Target, a flavodoxin from Eubacteriales: MANILTVYYSKKGENYFDGKIKSISKGNTEIIAEMIQKNVGGDIFEIDRAIPYPNNYKECVKESVKEMKENARPKLKEYLDNLDKYDTIFVGYPSWCGTMPMVLFSFLENYNLESKTIIPFCTNEGSGMGSSEADLRRICKGAKVLDGLSIKGSEASKSEEIVSKWAKQRASL

Starting binder, a nanobody (VHH): QVQLQESGGGLVQPGGSLRLSCAASGTTRPLYAVGWYRQAPGKERELVASIAGEIVIEYAESVEGRFTISRDNVKNTLYLQMNSLKPEDTAMYYCRDLIRDSWGQGTQVTVSS

Predicted structure:
């Protein structure tokens, strides 16, 4: 039996969506994370900052830049006790500052990830994974970090066939 | 290491225009948050304009309406279009990566008759 975790951060509300700022009720990364769990099983966990990021898009961008500049490790709303039972972890995030939001650093650095397989997925409007895969390899010491999947956030709801095929293929590794 | 190189400065008459460029190298992807700063003799370096992400742009009050920041993510180049130049705009202009705190060498803009 494969012990799989899908862990993610997702921004709802105002997002840069299909060329415009649009308010969305379910974040694009959450949509993809739920597709992964549906198709490969396992547990799912949402990463949230203890104090929510601003809903307003421009204010959120300013705060993300500040966090990145300060190399911040924001406090999280909740942590898992440990990740010992999982051998494969899907890690999902929107692209912020050309990488992943600092809350992902807070979460992942809290655990020993030696010998685990880390499978990234990223939602963005065409910018791709940025430096997020390199950052994951740097902070997930001793883990096998696979090449991730980049999904255009505005197309997330229509991506189940691609996500399903990719996730099943990655989970067999 | 990100390397930033400004160009396009020079001597111009009041009311004239210049377009500054800042080419980024040493990275395979576009810089996320970038800006133009300037430093006049005897003054502190000050923000002129910045751009973050797709559409988050800020201008100093003293240049708003006259200067326009833009960038070309394919060429990894930042621009500053400066119109209606005044003697008070005379300064060394610097490009900055706002996250890594990397600076270019600067390009001199001199506005005088």
């Amino acid at each position: 039996m494969a012990n799989i975790l899908t862990v993610y951060y997702s921004k709802k509300g105002e997002n840069y969506f299909d060329g415009k700022i649009k308010s969305i009720s379910k974040g694009n990364t959450e949509i993809i994370a739920e597709m992964i769990q549906k198709n490969v099983g396992g547990d799912i966990f949402e990463i949230d900052r203890a104090i929510p990021y601003p809903n307003n898009y421009k204010e959120c961008v300013k705060e993300s830049v500040k966090e990145m500049k300060e190399n911040a490790r924001p406090k999280l709303k909740e942590y898992l006790d440990n990740l010992d039972k999982y051998d494969t972890i899907f890690v999902g995030y929107p692209s912020w500052c050309g990488t992943m939001p600092m809350v992902l650093f807070s979460f992942l650095e809290n655990y020993n990830l030696e010998s685990k397989t880390i499978i990234p997925f990223c939602t963005n409007e065409g910018s791709g994974m940025g430096s997020s895969e390199a950052d994951l390899r740097r902070i997930c010491k001793g883990a096998k970090v696979l090449d991730g999947l980049s999904i255009k956030g505005s197309e997330a709801s229509k991506s189940e066939e691609i996500v399903s095929k990719w996730a099943k293929q990655r989970a067999s590794l | 290491q990100v390397q930033l190189q400004e160009s396009g400065g020079g001597l111009v008459q009041p009311g004239g225009s210049l377009r500054l460029s800042c080419a980024a190298s040493g990275t395979t992807r576009p810089l996320y948050a970038v800006g133009w700063y300037r430093q006049a003799p005897g003054k502190e370096r000050e923000l002129v304009a910045s751009i973050a992400g797709e559409i988050v742009i800020e201008y100093a009050e003293s240049v708003e309406g006259r200067f326009t920041i833009s960038r070309d993510n394919v060429k990894n180049t930042l621009y500053l279009q400066m119109n209606s130049l005044k003697p008070e705009d005379t300064a060394m202009y610097y490009c900055r990566d706002l996250i890594r705190d990397s600076w270019g060498q600067g390009t001199q803009v001199t506005v005088s008759s």

The site spans a helical stretch of the target from Tyr57 to Lys69, strand residues Tyr16, Ile21 and Asn124, and loops at Ser95–Thr99 and Glu125–Ser131. Numbering is sequential along each chain, not by an antibody scheme. All structures and binding outcomes here are computed, and none has been measured.

Each mutant is compared with the template, the best design so far, which at first is the starting binder. Edits made together share one outcome, so explanations are inferences.

## Mutant 1: CDR3

Is Ile99→Leu with Asp101→Tyr likely to improve, impair or maintain binding?

It likely impairs it. In the template, Ile99 packs against the target's Met68 and Cys97, and Asp101 grazes its Lys69. The mutant has no reliable pose, but leucine's different branching may fit less well, and tyrosine removes a negative charge near the lysine.

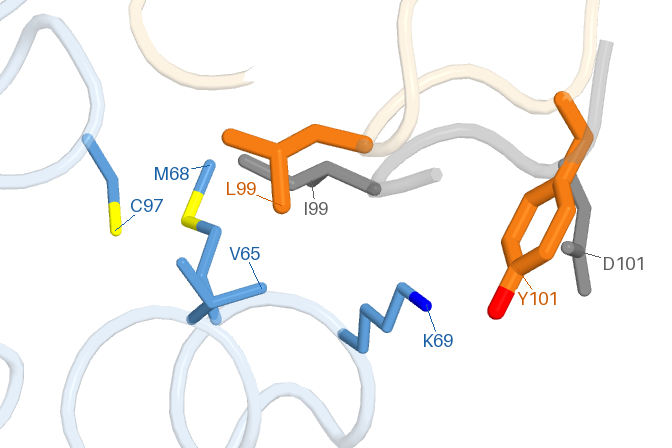
Ile99→Leu and Asp101→Tyr near target Met68, Lys69 and Cys97, with old side chains gray, new ones orange and target residues blue. These views use one predicted model apiece and draw its polar contacts as dashes; the text goes by what most predictions agree on, which may be fewer bonds.

## Mutant 2: CDR1 and CDR3

Does a mutant with Tyr32→Gly, Ile99→Phe and Asp101→Arg gain or lose affinity?

It is predicted to lose affinity, and cannot be placed with confidence. Glycine removes the ring that lies on the target's Val61, Val65 and Cys97. Phenylalanine may crowd target Met68, and arginine brings like charge toward target Lys69.

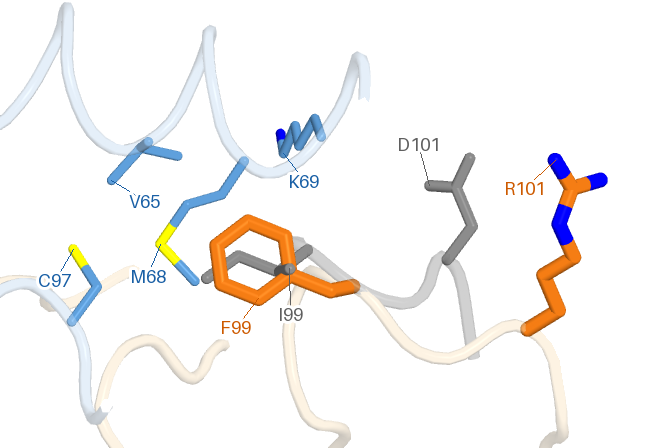
Ile99→Phe and Asp101→Arg beside target Val65, Met68, Lys69 and Cys97.

## Mutant 3: CDR1 and CDR2

Would you expect Tyr32→Trp, Ile55→Gly and Val56→Leu to loosen the binder's hold?

No, the predicted hold tightens greatly. Trp32 keeps tyrosine's contacts and adds the target's Trp96, suggesting that a larger ring covers this hydrophobic patch better. Gly55 gives up target Ile21 and Tyr57 and only brushes Tyr16, while Leu56 rests on target Tyr57 and Lys58 instead of Lys58 and Val61.

Elsewhere, binder Glu54 gains a backbone hydrogen bond to target Tyr57, and binder Arg29 packs on target Gly98 and Thr99, although binder Glu58 loses its salt bridge to target Lys62. All three edits enter the template.

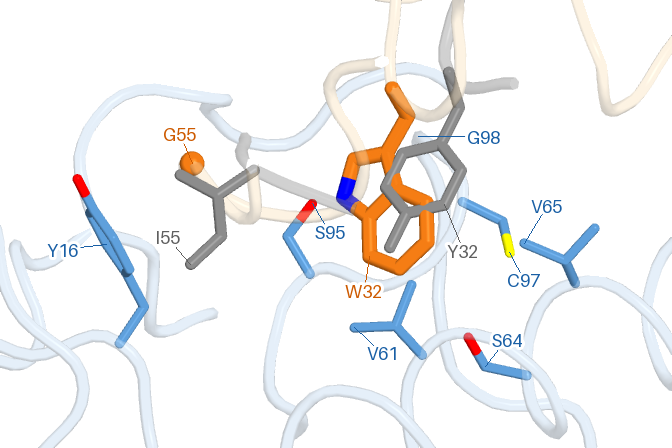
Tyr32→Trp and Ile55→Gly with target Tyr16, Val61, Val65 and Cys97.

## Mutant 4: CDR1 and CDR2

Which binds more strongly, the template or a mutant with Arg29→Pro and Leu56→Arg?

The template is predicted to be far stronger, and the mutant's pose is uncertain. Arg29 lies along the target's Gly98 and Thr99, hydrogen-bonds to Ser131 and pairs with Asp135, which proline lacks the reach and charge to do. Arg56 would put positive charge beside target Lys58.

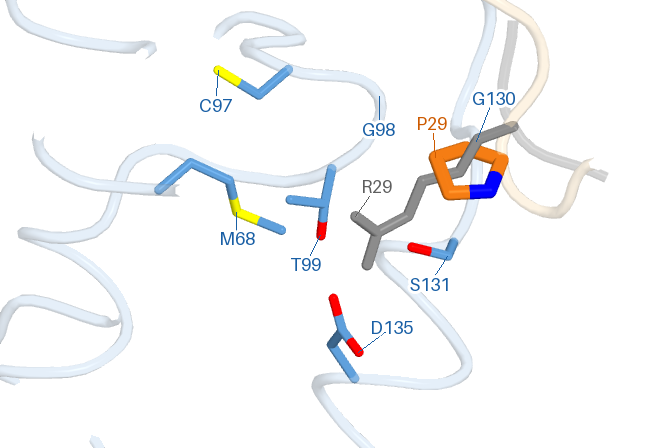
Arg29→Pro, laid onto the template's pose, near target Gly98, Ser131 and Asp135.

## Mutant 5: CDR2 and CDR3

Does Gly55→Ser with Asp101→Gly make a better, worse or equivalent binder?

It makes a much worse one, by prediction, with no dependable pose. The template's Asp101 now forms a salt bridge with target Lys69, which glycine cannot keep. Gly55 hardly meets target Tyr16, so its value may lie in backbone freedom that serine restricts.

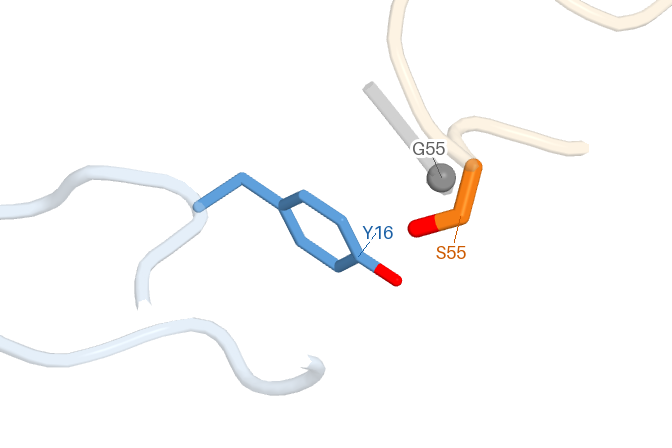
Gly55→Ser beside target Tyr16.

## Mutant 6: CDR1 and CDR2

Suppose someone swaps in Arg29→Lys and Gly53→Arg. Is that an upgrade?

No, it is a large predicted downgrade, and no trustworthy pose emerges. Lysine keeps the charge but lacks the flat, hydrogen-bonding tip that arginine offers near target Ser131 and Asp135. Gly53 skims target Tyr57 and Val61, where arginine may find no room.

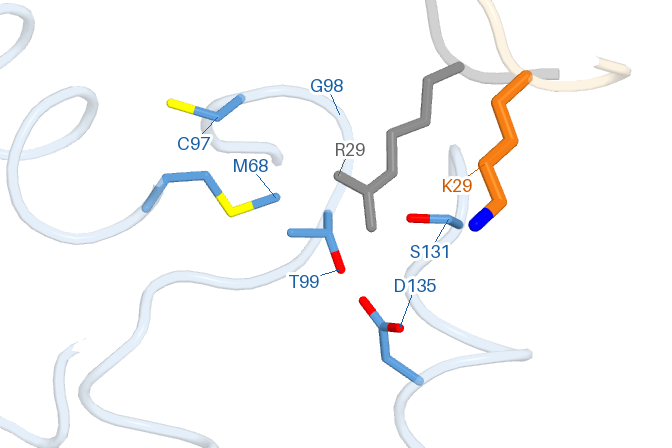
Arg29→Lys near target Gly98, Thr99, Ser131 and Asp135.

## Mutant 7: CDR2

Are Gly55→Leu and Glu58→Leu likely to improve, impair or maintain binding?

They likely impair it severely, leaving the pose unresolved. Binder Glu58 packs against target Lys58 and forms a salt bridge with it, and leucine cannot supply that charge. Leu55 adds bulk near target Tyr16 and may also constrain the loop.

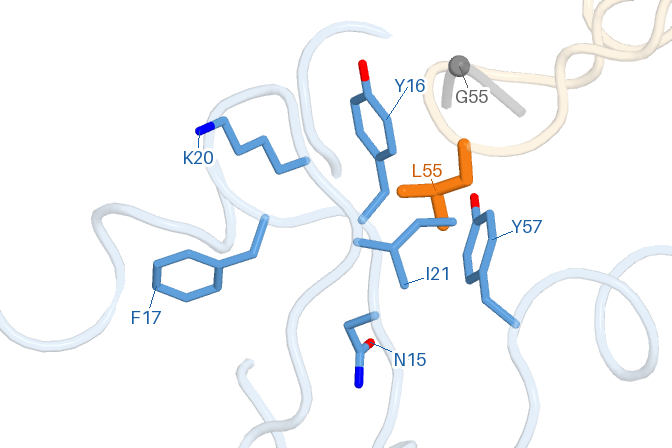
Gly55→Leu, laid onto the template's pose, near target Tyr16, Ile21 and Tyr57.

## Mutant 8: CDR2 and CDR3

Does affinity rise or fall with Gly55→Tyr, Glu58→Asp and Asp101→Leu?

Predicted affinity falls sharply, and the binder has no convincing placement. Leu101 cannot pair with target Lys69, and the shorter Asp58 may not reach target Lys58, so both salt bridges are at risk. Tyr55 also puts a ring where glycine just brushes target Tyr16.

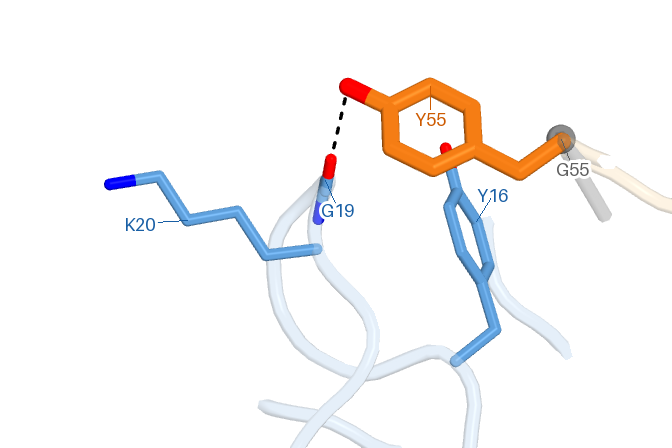
Gly55→Tyr near target Tyr16, Gly19 and Lys20.

## Mutant 9: in and around CDR1

Would you expect Thr28→Ile and Val34→Ala to weaken binding?

No, they are predicted to strengthen it. Thr28 has no steady partner, whereas the more hydrophobic Ile28 packs on target Ser131, against which binder Arg29 stops packing. The binder's framework Asn73 gains a hydrogen bond to the backbone of target Gly126 and packs on Ser127. Neither residue at position 34 touches the target consistently, so contacts cannot explain its part. Both edits join the template.

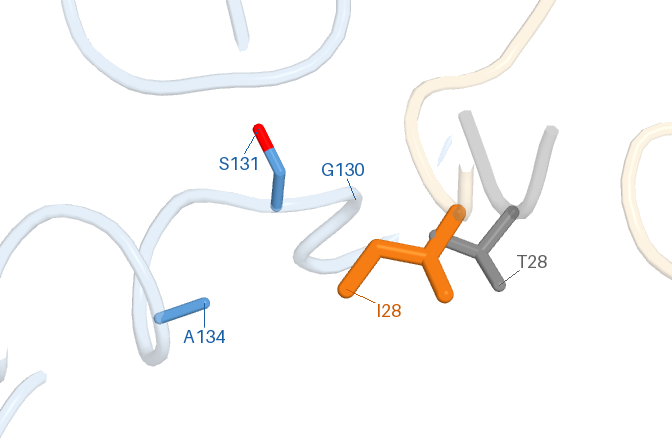
Thr28→Ile beside target Gly130, Ser131 and Ala134.

## Mutant 10: all three CDRs

How does a mutant with Ile28→Lys, Leu56→Trp and Asp101→Ser rank against the template?

The template is expected to bind far more strongly. Lys28 leaves target Ser131 and barely reaches Gly130. Trp56 keeps target Tyr57 and Lys58 but exchanges Val61, which Leu56 touches in this template, for Ile21. Ser101 replaces the salt bridge to target Lys69 with a hydrogen bond, probably a weaker link.

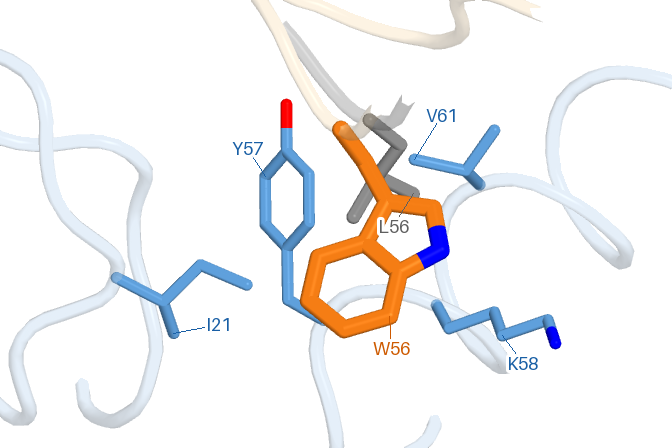
Leu56→Trp among target Ile21, Tyr57, Lys58 and Val61.

## Mutant 11: CDR2

Is the binder better, worse or equivalent with Glu54→Thr and Glu58→Ile?

It is predicted to be far worse, with no settled pose. Glu54 packs on the target's Tyr16, Asn124 and Glu125, and hydrogen-bonds to Ser127 and the backbone of Glu125 and Ser127. Threonine is probably too short for that network, and Ile58 cannot form the salt bridge to target Lys58.

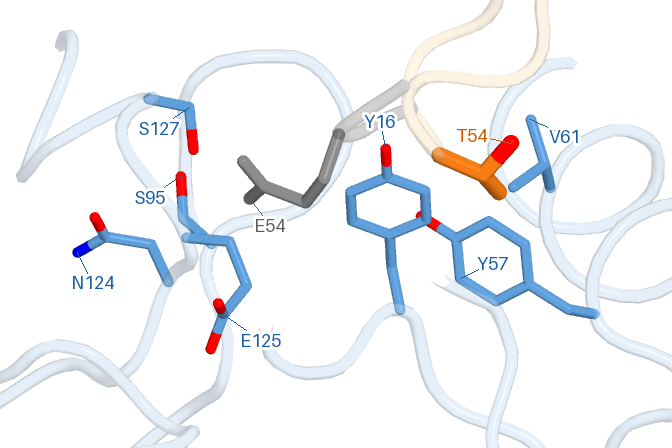
Glu54→Thr, laid onto the template's pose, near target Tyr16, Asn124, Glu125 and Ser127.

## Mutant 12: CDR1 and CDR2

Would swapping in Ile28→Thr and Leu56→Gly be an upgrade?

No, it is a predicted downgrade. The restored Thr28 only grazes target Ser131. Gly56 forfeits leucine's packing on target Tyr57, Lys58 and Val61, and binder Glu58 loses its salt bridge. New packing of binder Ala52 on target Val61 apparently does not compensate.

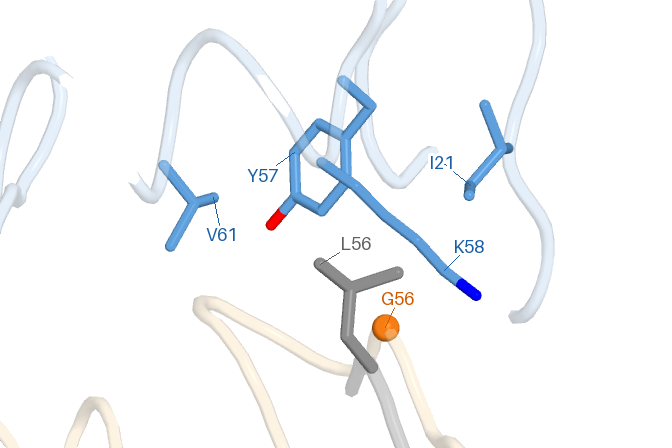
Leu56→Gly near target Tyr57, Lys58 and Val61.

## Mutant 13: CDR1 and CDR2

Should Pro30→Asn with Leu56→Ser improve, impair or maintain binding?

It likely impairs it. Pro30 packs on target Gly98 and Gly130, whereas Asn30 barely meets Cys97 and Gly98. Binder Ile28 and Arg29 also lose packing, suggesting that proline's rigidity positions CDR1. The small, polar Ser56 retains only target Tyr57.

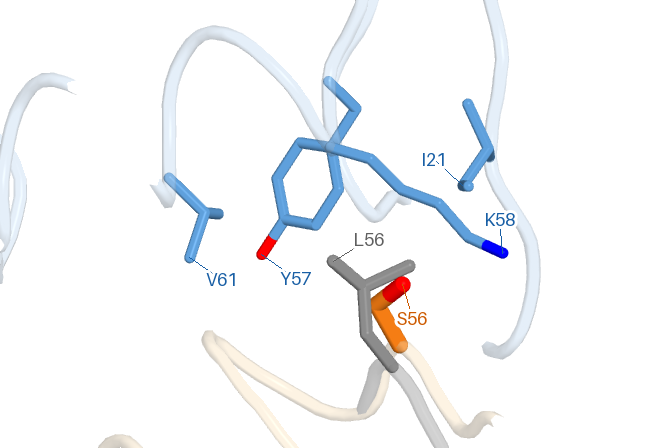
Leu56→Ser near target Tyr57, Lys58 and Val61.

## Mutant 14: CDR2 and CDR3

Does the binder gain or lose affinity with Glu54→Ala and Leu98→Tyr?

It loses a great deal of predicted affinity. Ala54 keeps the packing on target Tyr16 and the backbone bond to Tyr57, but loses its contacts with Asn124, Glu125 and Ser127. Binder position 98 is marginal as either leucine or tyrosine, so the missing glutamate is the likelier cause.

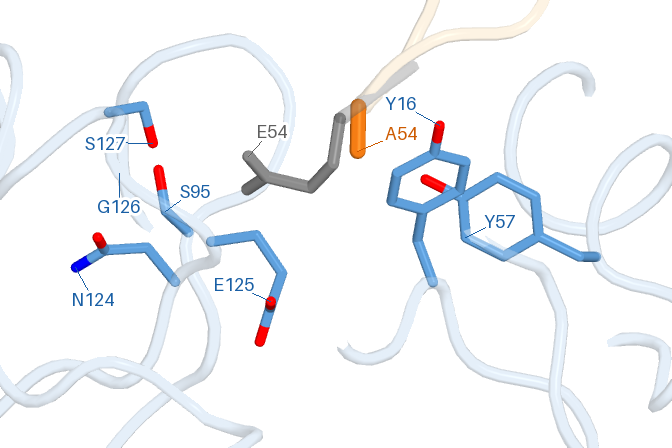
Glu54→Ala with target Tyr16, Tyr57 and the Asn124–Ser127 segment.

## Mutant 15: CDR2 and CDR3

Would you expect a looser grip from Ala52→Met and Leu98→Glu?

No, the modelled grip is tighter. Methionine's longer side chain packs on target Val61, which alanine scarcely reaches. Leu98 only brushes target Val65 and Lys69, while Glu98 makes a backbone hydrogen bond to Lys69. Its charge may suit that lysine too, although no salt bridge appears. Binder Glu54 adds a bond to the backbone of target Gly126, while binder Pro30 and Asn73 shed some packing. The template takes both edits.

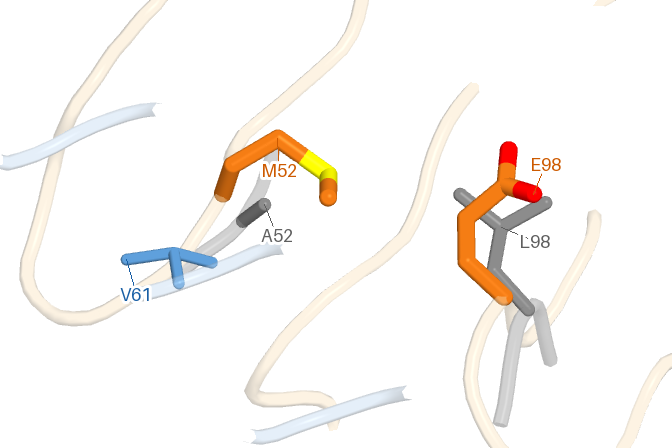
Ala52→Met and Leu98→Glu, with target Val61.

## Mutant 16: CDR1 and CDR2

Which binds more strongly, a mutant with Arg29→Lys and Gly53→Ala or the template?

The template does, by a wide predicted margin. Lys29 keeps target Ser131 but loses Gly98, and binder Ile28 and Pro30 lose packing too. Ala53 adds contact with target Tyr57 and Val61, but even a methyl group may shift the binder. Its Arg96 now lies near target Lys69, a like charge.

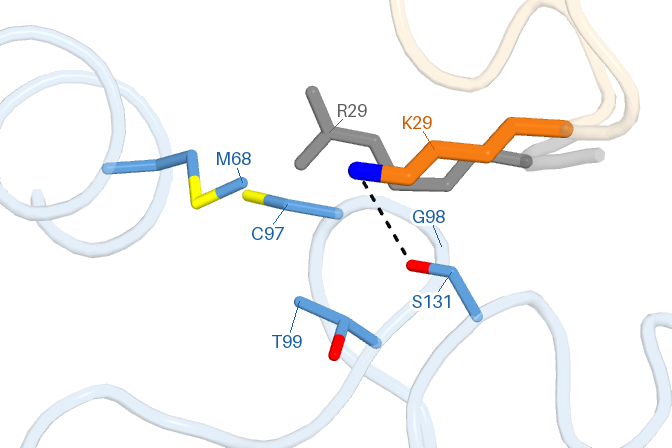
Arg29→Lys near target Gly98, Thr99 and Ser131.

## Mutant 17: CDR1 and CDR2

Do Arg29→Ser and Gly55→Tyr give a better, worse or equivalent binder?

They give a far worse predicted binder. Ser29 hydrogen-bonds to target Ser131 but loses arginine's packing there and on Gly98. Tyr55 packs on target Tyr16, yet binder Glu54 loses its packing on target Asn124 and its bond to the Glu125 backbone. A side chain at 55 may therefore displace its neighbor.

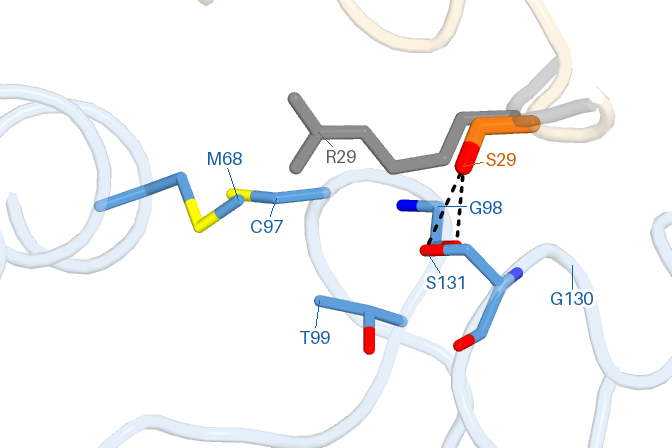
Arg29→Ser near target Gly98, Gly130 and Ser131.

## Mutant 18: CDR1 and CDR2

Suppose Ala33→Ile and Leu56→Glu go in. Is that an upgrade?

No, it is a steep predicted downgrade. Ala33 only grazes target Val65, whereas Ile33 packs on Val61 and may crowd binder Trp32, which loses both valines. Glu56 leaves target Tyr57 and Lys58 for Ile21 and forms no salt bridge with the lysine.

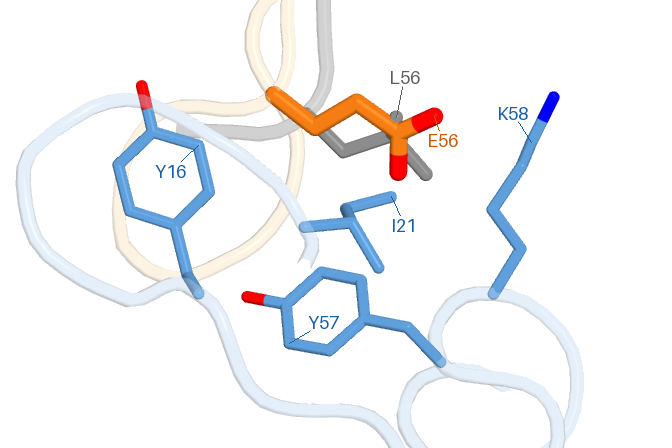
Leu56→Glu near target Tyr16, Ile21, Tyr57 and Lys58.

## What the target wants

The best design is mutant 15, with a confidently modelled interface and far better predicted binding than the start. It carries Thr28→Ile, Tyr32→Trp, Val34→Ala, Ala52→Met, Ile55→Gly, Val56→Leu and Leu98→Glu.

Final binder: QVQLQESGGGLVQPGGSLRLSCAASGTIRPLWAAGWYRQAPGKERELVASIMGEGLIEYAESVEGRFTISRDNVKNTLYLQMNSLKPEDTAMYYCRDEIRDSWGQGTQVTVSS

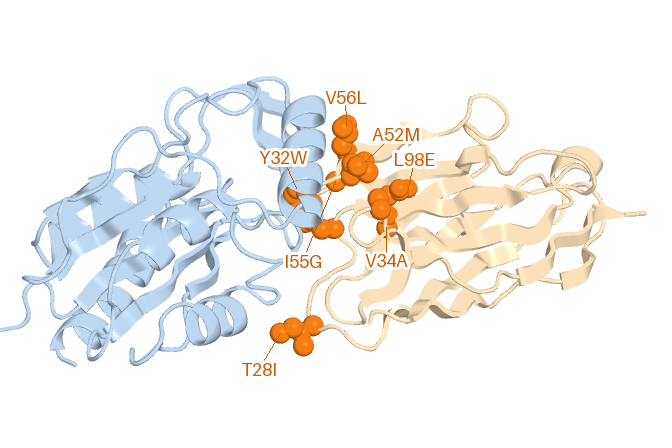
The final complex, with the target pale blue, the binder pale orange and side chains that differ from the start as orange spheres.

No edit is tested alone, so these preferences are inferred from combinations. The predictions favor hydrophobic cover of the target's Val61, Val65, Met68, Trp96 and Cys97 by binder Trp32, Met52 and Ile99, with a medium-sized leucine at 56 against target Tyr57 and Lys58. In CDR1 they favor Ile28, Arg29 and Pro30 lying along the target loops around Gly98 and Ser131.

Among polar contacts, they favor a long, hydrogen-bonding glutamate at binder position 54 for target Asn124–Ser127, supported by framework Asn73. The target's lysines appear to want acidic partners: binder Glu58 for Lys58, and binder Asp101, with Glu98 nearby, for Lys69.

The predictions argue against side chains at binder positions 53 and 55, added bulk at 33, replacing Arg29 even with lysine, and shortening Glu54. They also disfavor tiny, oversized or charged residues at 56, and removing the acids that face the target's lysines.